Researcher: The target is UPF0342 protein BR63_02195 from Clostridia.

Target sequence: MVYDKAHELAKALRFSPEYRQFKEAKEKISRNPESQKILEDFHKKQLEIQTMQMLGKEIPPEKMREYEKMSEILNYHPSVREFLQAEYKIAQMFADIQKILAEALDLELPKNE

Starting minibinder: SNEVEKEMIEKLKELIKEIIEKIAEARKKKEEAKDDDGEAEEIEKEIRRLLRILRKLQQMLRFYIFLYDLDQ

Here is the predicted structure of the unmutated complex.
């Protein structure tokens, strides 16, 4: 019974609109080296800034300006924006599933901030 | 086709290694300062913050590994 439900969940994830949207956006990016570069640069900058914020450091105005420029560039690259939106939705589903399992088993999860 | 997830996994592993090293260094400094309660407490606050960051990075790593496996 448990493994039957696990297979049902995996199938639901594989055929979800969220995962389908993610795969479609990923395919568009794979065909465009400029989009790949922009996504790489955005992921790198986003991770750098998130790490600084977690450490309680002030973000240098120069880095904040770079991030703002990248965010504006996304307005002109809808395939990258669509990928990031789809990635975020799947990340939310993954976190929600982890939370459901943890609550059912009386386990603690790291706080999301 | 999985290069995005693979690249994020590599970057997250490097950051996790850096945070683990910072935690180890902070614990050493706390041991050196244990006769100074004010300094030791400030270092302990830093250690707690670094541990929260580590947990977040590990959760992100699990997510990208999950995406990588799902896309297989």
């Amino acid at each position: 019974m448990v493994y039957d439900k696990a297979h049902e969940l995996a199938k639901a994830l594989r055929f979800s609109p969220e995962y389908r949207q993610f795969k479609e956006a990923k395919e568009k990016i794979s065909r465009n080296p400029e989009s790949q570069k922009i996504l790489e640069d955005f992921h790198k900058k986003q991770l750098e800034i998130q790490t600084m914020q977690m450490l309680g450091k002030e973000i240098p105005p120069e880095k904040m300006r770079e991030y703002e420029k990248m965010s504006e560039i996304l307005n002109y690259h809808p395939s990258v924006r669509e990928f990031l939106q789809a990635e975020y939705k799947i990340a939310q589903m993954f976190a929600d599933i982890q939370k459901i399992l943890a609550e059912a088993l009386d386990l603690e999860l790291p706080k999301n901030e | 086709s999985n290069e995005v997830e693979k690249e994020m996994i590599e970057k997250l592993k490097e950051l996790i290694k850096e945070i683990i090293e910072k935690i180890a260094e902070a614990r050493k400094k706390k041991e050196e300062a244990k006769d100074d309660d004010g300094e030791a407490e400030e270092i302990e606050k830093e250690i707690r913050r670094l541990l929260r960051i580590l947990r977040k990075l590990q959760q992100m790593l699990r997510f990208y590994i999950f995406l990588y496996d799902l896309d297989q």

Modeller: All structures and binding effects here come from computation, not measurement.

Researcher: Does L12F with F63V in the binder help or hurt?

Modeller: It hurts predicted binding. Originally, binder Leu12 rests against target Leu47, while binder Phe63 spans target Glu87, Ile90, Ala91 and Phe94. The candidate cannot be placed reliably on the target, so there are no new contacts to show which substitution is responsible. The starting design remains the incumbent.

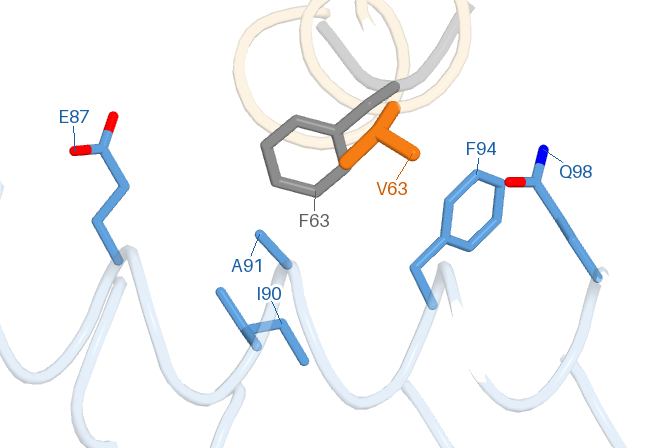
F63V beside target Glu87, Ile90, Ala91 and Phe94, with the old side chain gray, the new one orange and target residues blue. Dashes in these pictures mark polar contacts in a single prediction; a bond that most other predictions lack is treated as absent in the text.

Researcher: Suppose someone swaps in I53T. Is that an upgrade?

Modeller: Yes, a large predicted upgrade. In the binder's second helix, isoleucine and threonine both lie against target Met54 and Leu55. A smaller, more polar side chain may fit better there, though the unchanged contacts don't explain the gain. I53T is carried forward.

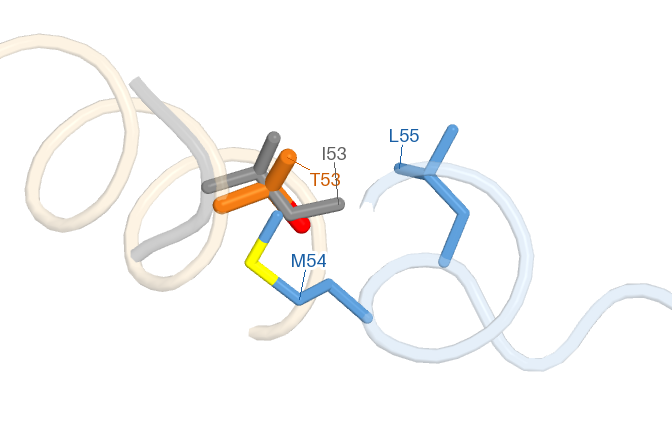
I53T beside target Met54 and Leu55.

Researcher: What verdict would you give R49L with T53Y?

Modeller: Unfavourable; predicted binding goes down. Binder Arg49 hydrogen-bonds to the backbone of target Leu55, which leucine's side chain cannot do. Binder Tyr53 adds contacts with target Gln50 and Thr51, including a hydrogen bond to the latter, but binder Leu12 and Met60 lose target Leu47. The bulky ring may disturb nearby packing. The incumbent stays.

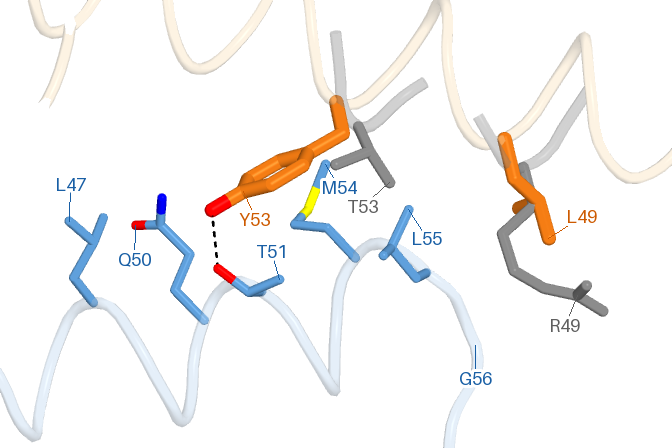
T53Y and R49L near target Gln50, Thr51, Met54 and Leu55.

Researcher: Does F63E with L70F help or hurt?

Modeller: It hurts badly in the prediction, and both are dropped. Binder Glu63 keeps only target Phe94 from the patch the ring covers, probably because a charge suits that largely nonpolar surface poorly. Binder Leu70 touches target Leu13, Arg14 and Tyr19, whereas Phe70 finds no stable partner. The whole binder also shifts.

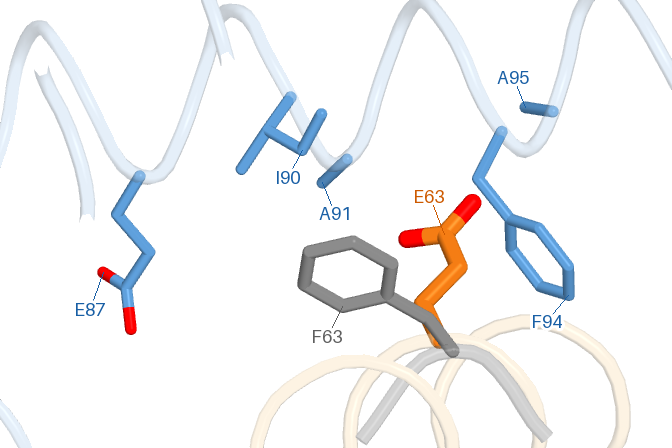
F63E among target Glu87, Ile90, Ala91 and Phe94.

Researcher: Would swapping in R62L be an upgrade?

Modeller: No, more of a wash for predicted binding. Either side chain at this second-helix position leans on target Phe94, suggesting that the contact needs a hydrocarbon surface more than a charge. The incumbent keeps Arg62.

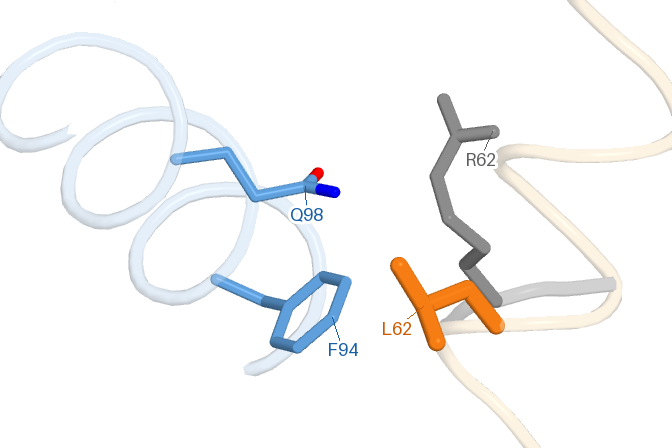
R62L beside target Phe94 and Gln98.

Researcher: What is your verdict on L12M with F66I?

Modeller: Very unfavourable; predicted binding falls sharply. In the incumbent, Leu12 meets target Leu47, and Phe66 lies against target Leu13 and Phe94. The candidate has no dependable bound arrangement and is set aside. Losing the aromatic ring could matter, but so could changing Leu12.

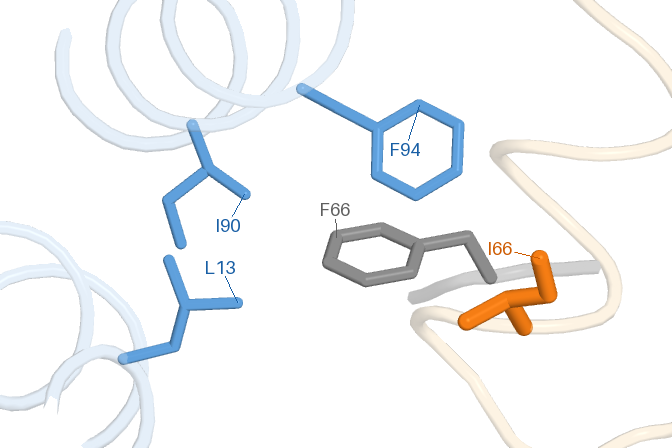
F66I near target Leu13, Ile90 and Phe94.

Researcher: Does R49L with D71E help or hurt?

Modeller: It helps predicted binding. Binder Leu49 still touches target Leu55, without arginine's hydrogen bond. Near the binder's end, Glu71 keeps aspartate's salt bridge to target Lys26 and trades a hydrogen bond to target Tyr19 for packing against Tyr19 and Phe22. Its extra methylene plausibly helps it reach those rings, though the credit belongs to the pair. Both join the incumbent.

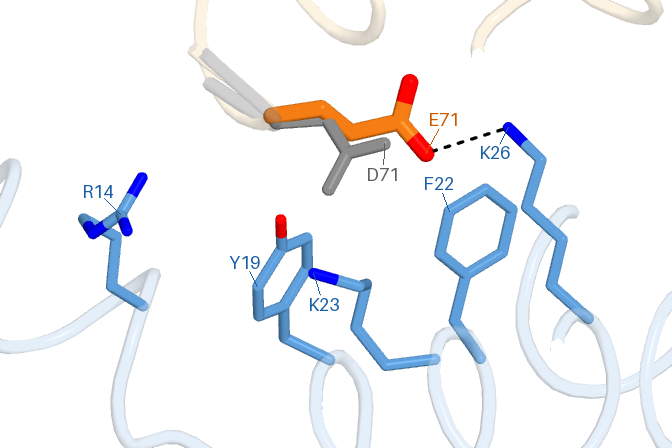
D71E beside target Tyr19, Phe22 and Lys26.

Researcher: Suppose Y64N goes in. Is that an upgrade?

Modeller: No, a large predicted downgrade. Binder Tyr64, on the second helix, both rests against target Glu87 and hydrogen-bonds to it. Asparagine makes no lasting contact, presumably because it is too short to deliver its polar group there. Tyr64 stays.

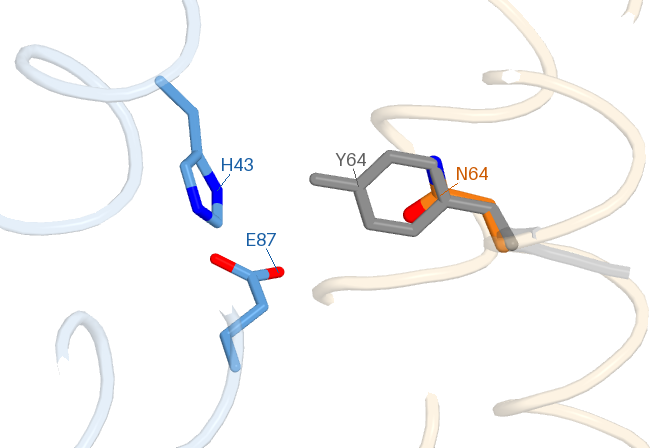
Y64N near target His43 and Glu87.

Researcher: What verdict does F63V get alone?

Modeller: Strongly unfavourable; computed binding drops steeply. Valine keeps target Ala91 and Phe94 but no longer reaches Glu87 or Ile90. Binder Tyr64 also loses its hydrogen bond to target Glu87, and binder Arg62 leaves target Phe94. Being hydrophobic seems insufficient here: the ring probably fills the patch and steadies its neighbours. The incumbent keeps Phe63.

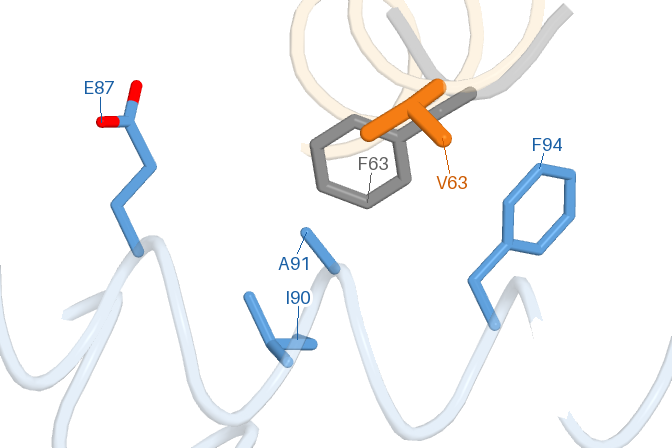
F63V among target Glu87, Ile90, Ala91 and Phe94.

Researcher: Do Y64E and E71I together help or hurt?

Modeller: They hurt predicted binding greatly. Binder Glu64 puts a negative charge beside target Glu87, where tyrosine offers a hydrogen bond. Binder Ile71 touches target Phe22 and Lys26 but cannot form glutamate's salt bridge. Both changes look electrostatically costly, and neither is kept.

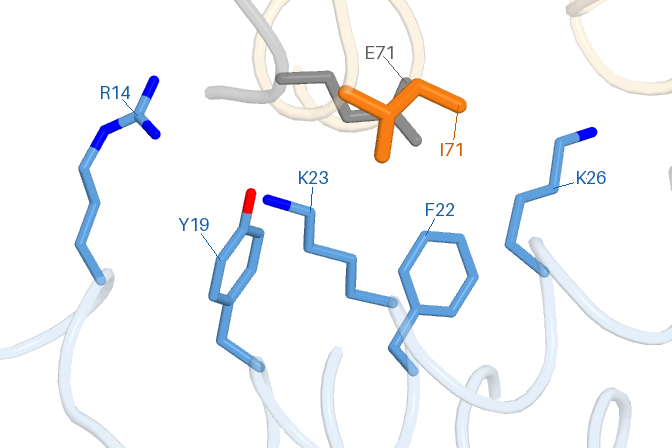
E71I beside target Tyr19, Phe22 and Lys26.

Researcher: Suppose someone swaps in K11R and K56T. An upgrade?

Modeller: Yes, a predicted upgrade, and both are carried forward. On the binder's first helix, Lys11 only grazes the target, while Arg11 settles against target Lys44 despite their like charges. On the second, Thr56 keeps target Met54, gives up lysine's contact with target Glu113 and hydrogen-bonds to target Asn112. Either change could supply the gain.

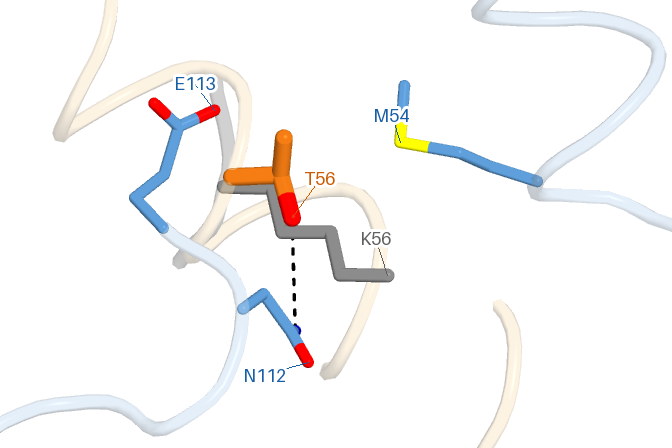
K56T near target Met54, Asn112 and Glu113.

Researcher: How would you judge L57V with E71Q?

Modeller: Neutral; predicted binding is flat. Shortening binder Leu57 to valine leaves it only brushing target Met54. Binder Gln71 still lies against target Tyr19 and Phe22, with a hydrogen bond replacing the salt bridge to target Lys26. A neutral polar group of similar length may therefore serve. The incumbent stands.

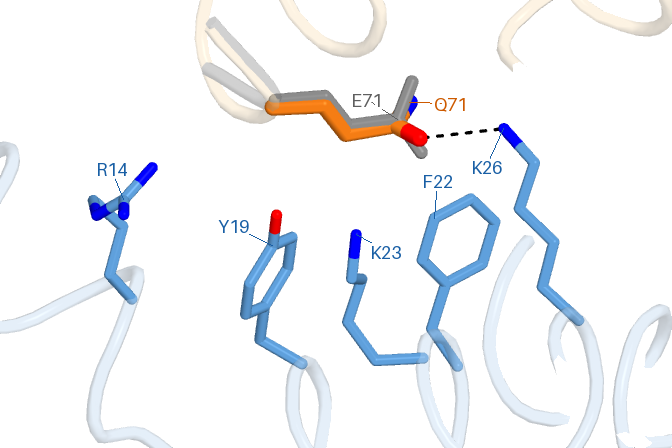
E71Q beside target Tyr19, Phe22 and Lys26.

Researcher: Does N2R with E5D help or hurt?

Modeller: It hurts modelled binding severely, so neither stays. Binder position 2, in the opening loop, hardly reaches target Lys26 either way. Binder Asp5 retains glutamate's salt bridge to that lysine but sits near target Glu87, where repulsion is possible. Binder Val4 also loses target Phe83, and binder Leu67 loses target Ile90, suggesting a wider disturbance.

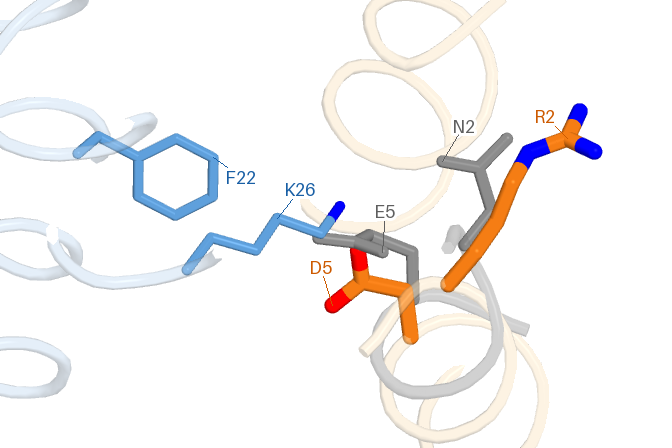
E5D and N2R near target Phe22 and Lys26.

Researcher: Would E44Q be an upgrade?

Modeller: No, the prediction is a wash. Neither glutamate nor glutamine at this second-helix position holds a contact with the target. Binder Thr56 loses its hydrogen bond to target Asn112 at no evident cost, so that bond may contribute little. The incumbent is unchanged.

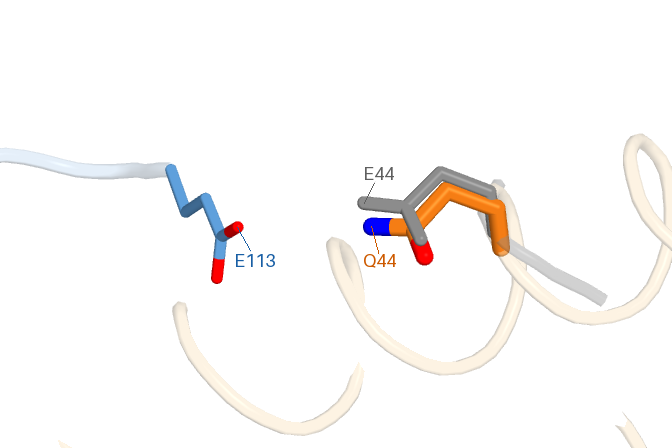
E44Q with target Glu113.

Researcher: What verdict would you give E5P with L49V?

Modeller: Unfavourable; expected binding goes down. Proline removes the salt bridge from binder Glu5 to target Lys26 and may alter the start of the first helix. Binder Val49 touches target Leu55 just as leucine does. Elsewhere, binder Gln59 loses its hydrogen bond to target Gln98. Proline is the likelier culprit, but its effect isn't isolated. Both are dropped.

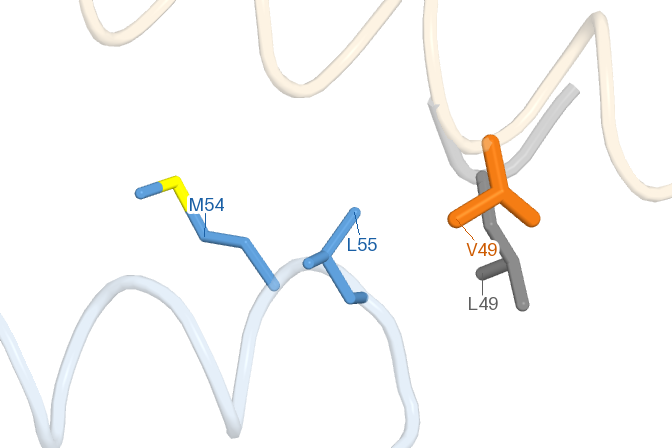
L49V beside target Met54 and Leu55.

Researcher: Do L15T, K22M and L50Q together help or hurt?

Modeller: They help predicted binding, giving a new incumbent. Binder Met22, on the first helix, reaches target Leu55 where lysine has no regular contact. Binder Gln50, on the second, meets that same leucine more fully than Leu50 does. Meanwhile, binder Thr15 only skims target Leu47, which Leu15 rests against, and binder Met60 loses it. Better enclosure of target Leu55 may outweigh those losses.

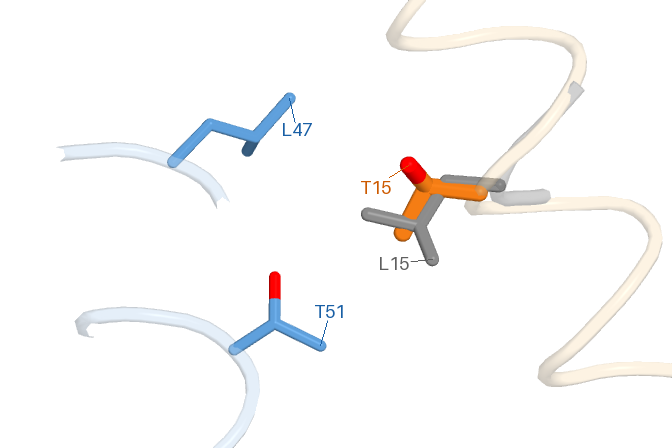
L15T near target Leu47 and Thr51.

Researcher: Suppose someone swaps in L57Y. Is that an upgrade?

Modeller: No, a predicted downgrade. Binder Leu57 touches target Met54; tyrosine adds target Leu47, Gln50 and Thr51, with hydrogen bonding to Thr51. However, binder Ile19 loses target Leu55, and binder Thr53 loses a hydrogen bond to the backbone of target Met54. The ring seems to gain contacts at its neighbours' expense, so Leu57 stays.

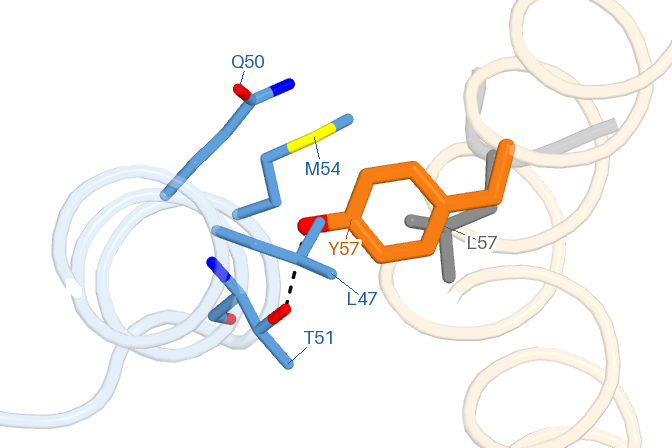
L57Y among target Leu47, Gln50, Thr51 and Met54.

Researcher: What is the verdict on V4I, L49R and R55A together?

Modeller: Neutral; computed binding is about level. Binder Ile4 keeps valine's contacts with target Leu39 and Phe83 and adds target Lys26. Binder Arg49 engages target Met54 and Leu55, which Leu49 now only grazes. Binder position 55 has no steady partner either way. The added contact brings no clear benefit, and the incumbent stays.

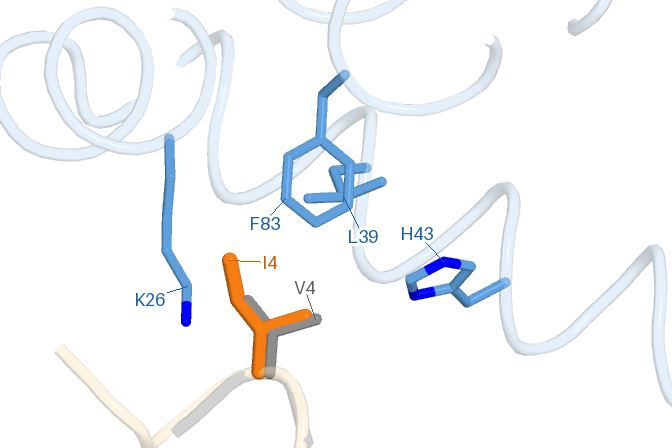
V4I near target Lys26, Leu39 and Phe83.

Researcher: Which design is best overall?

Modeller: The incumbent carrying K11R, L15T, K22M, R49L, L50Q, I53T, K56T and D71E. It is predicted to bind far better than the start, and its interface is modelled with confidence.

Final sequence: SNEVEKEMIERLKETIKEIIEMIAEARKKKEEAKDDDGEAEEIEKEIRLQLRTLRTLQQMLRFYIFLYDLEQ

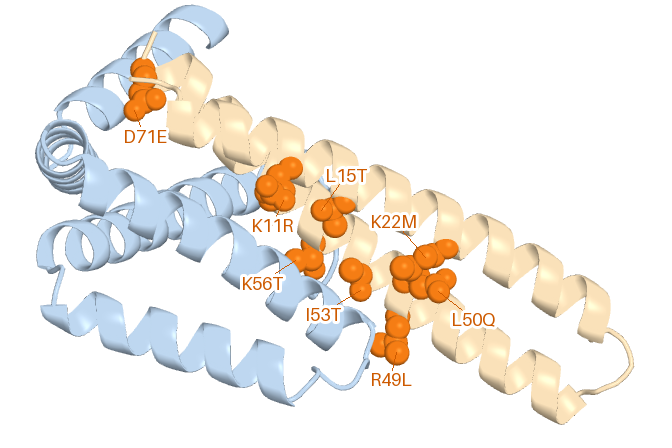
The whole final complex, with the target pale blue, the binder pale orange and side chains that differ from the start as orange spheres.

Researcher: What does this target want from a binder?

Modeller: The predictions favour aromatic anchors on the second helix: binder Phe63 across target Glu87, Ile90, Ala91 and Phe94, and binder Tyr64 hydrogen-bonded to target Glu87. Single substitutions support both. Binder Phe66, Leu67 and Leu70 extend that nonpolar face, though their individual contributions are unresolved.

Around target Met54 and Leu55, they favour a compact threonine at binder position 53 and leucine over tyrosine at 57. Binder Met22 and Gln50 add flexible packing there, with support only as part of a group. Target Lys26 pairs with binder Glu5 and Glu71, and glutamine appears tolerable at 71.

The predictions argue against shrinking the anchors, bringing acidic side chains close to target Glu87, or putting tyrosine at binder position 53 or 57. In both tyrosine candidates, new contacts arrive while existing ones disappear, and predicted binding falls.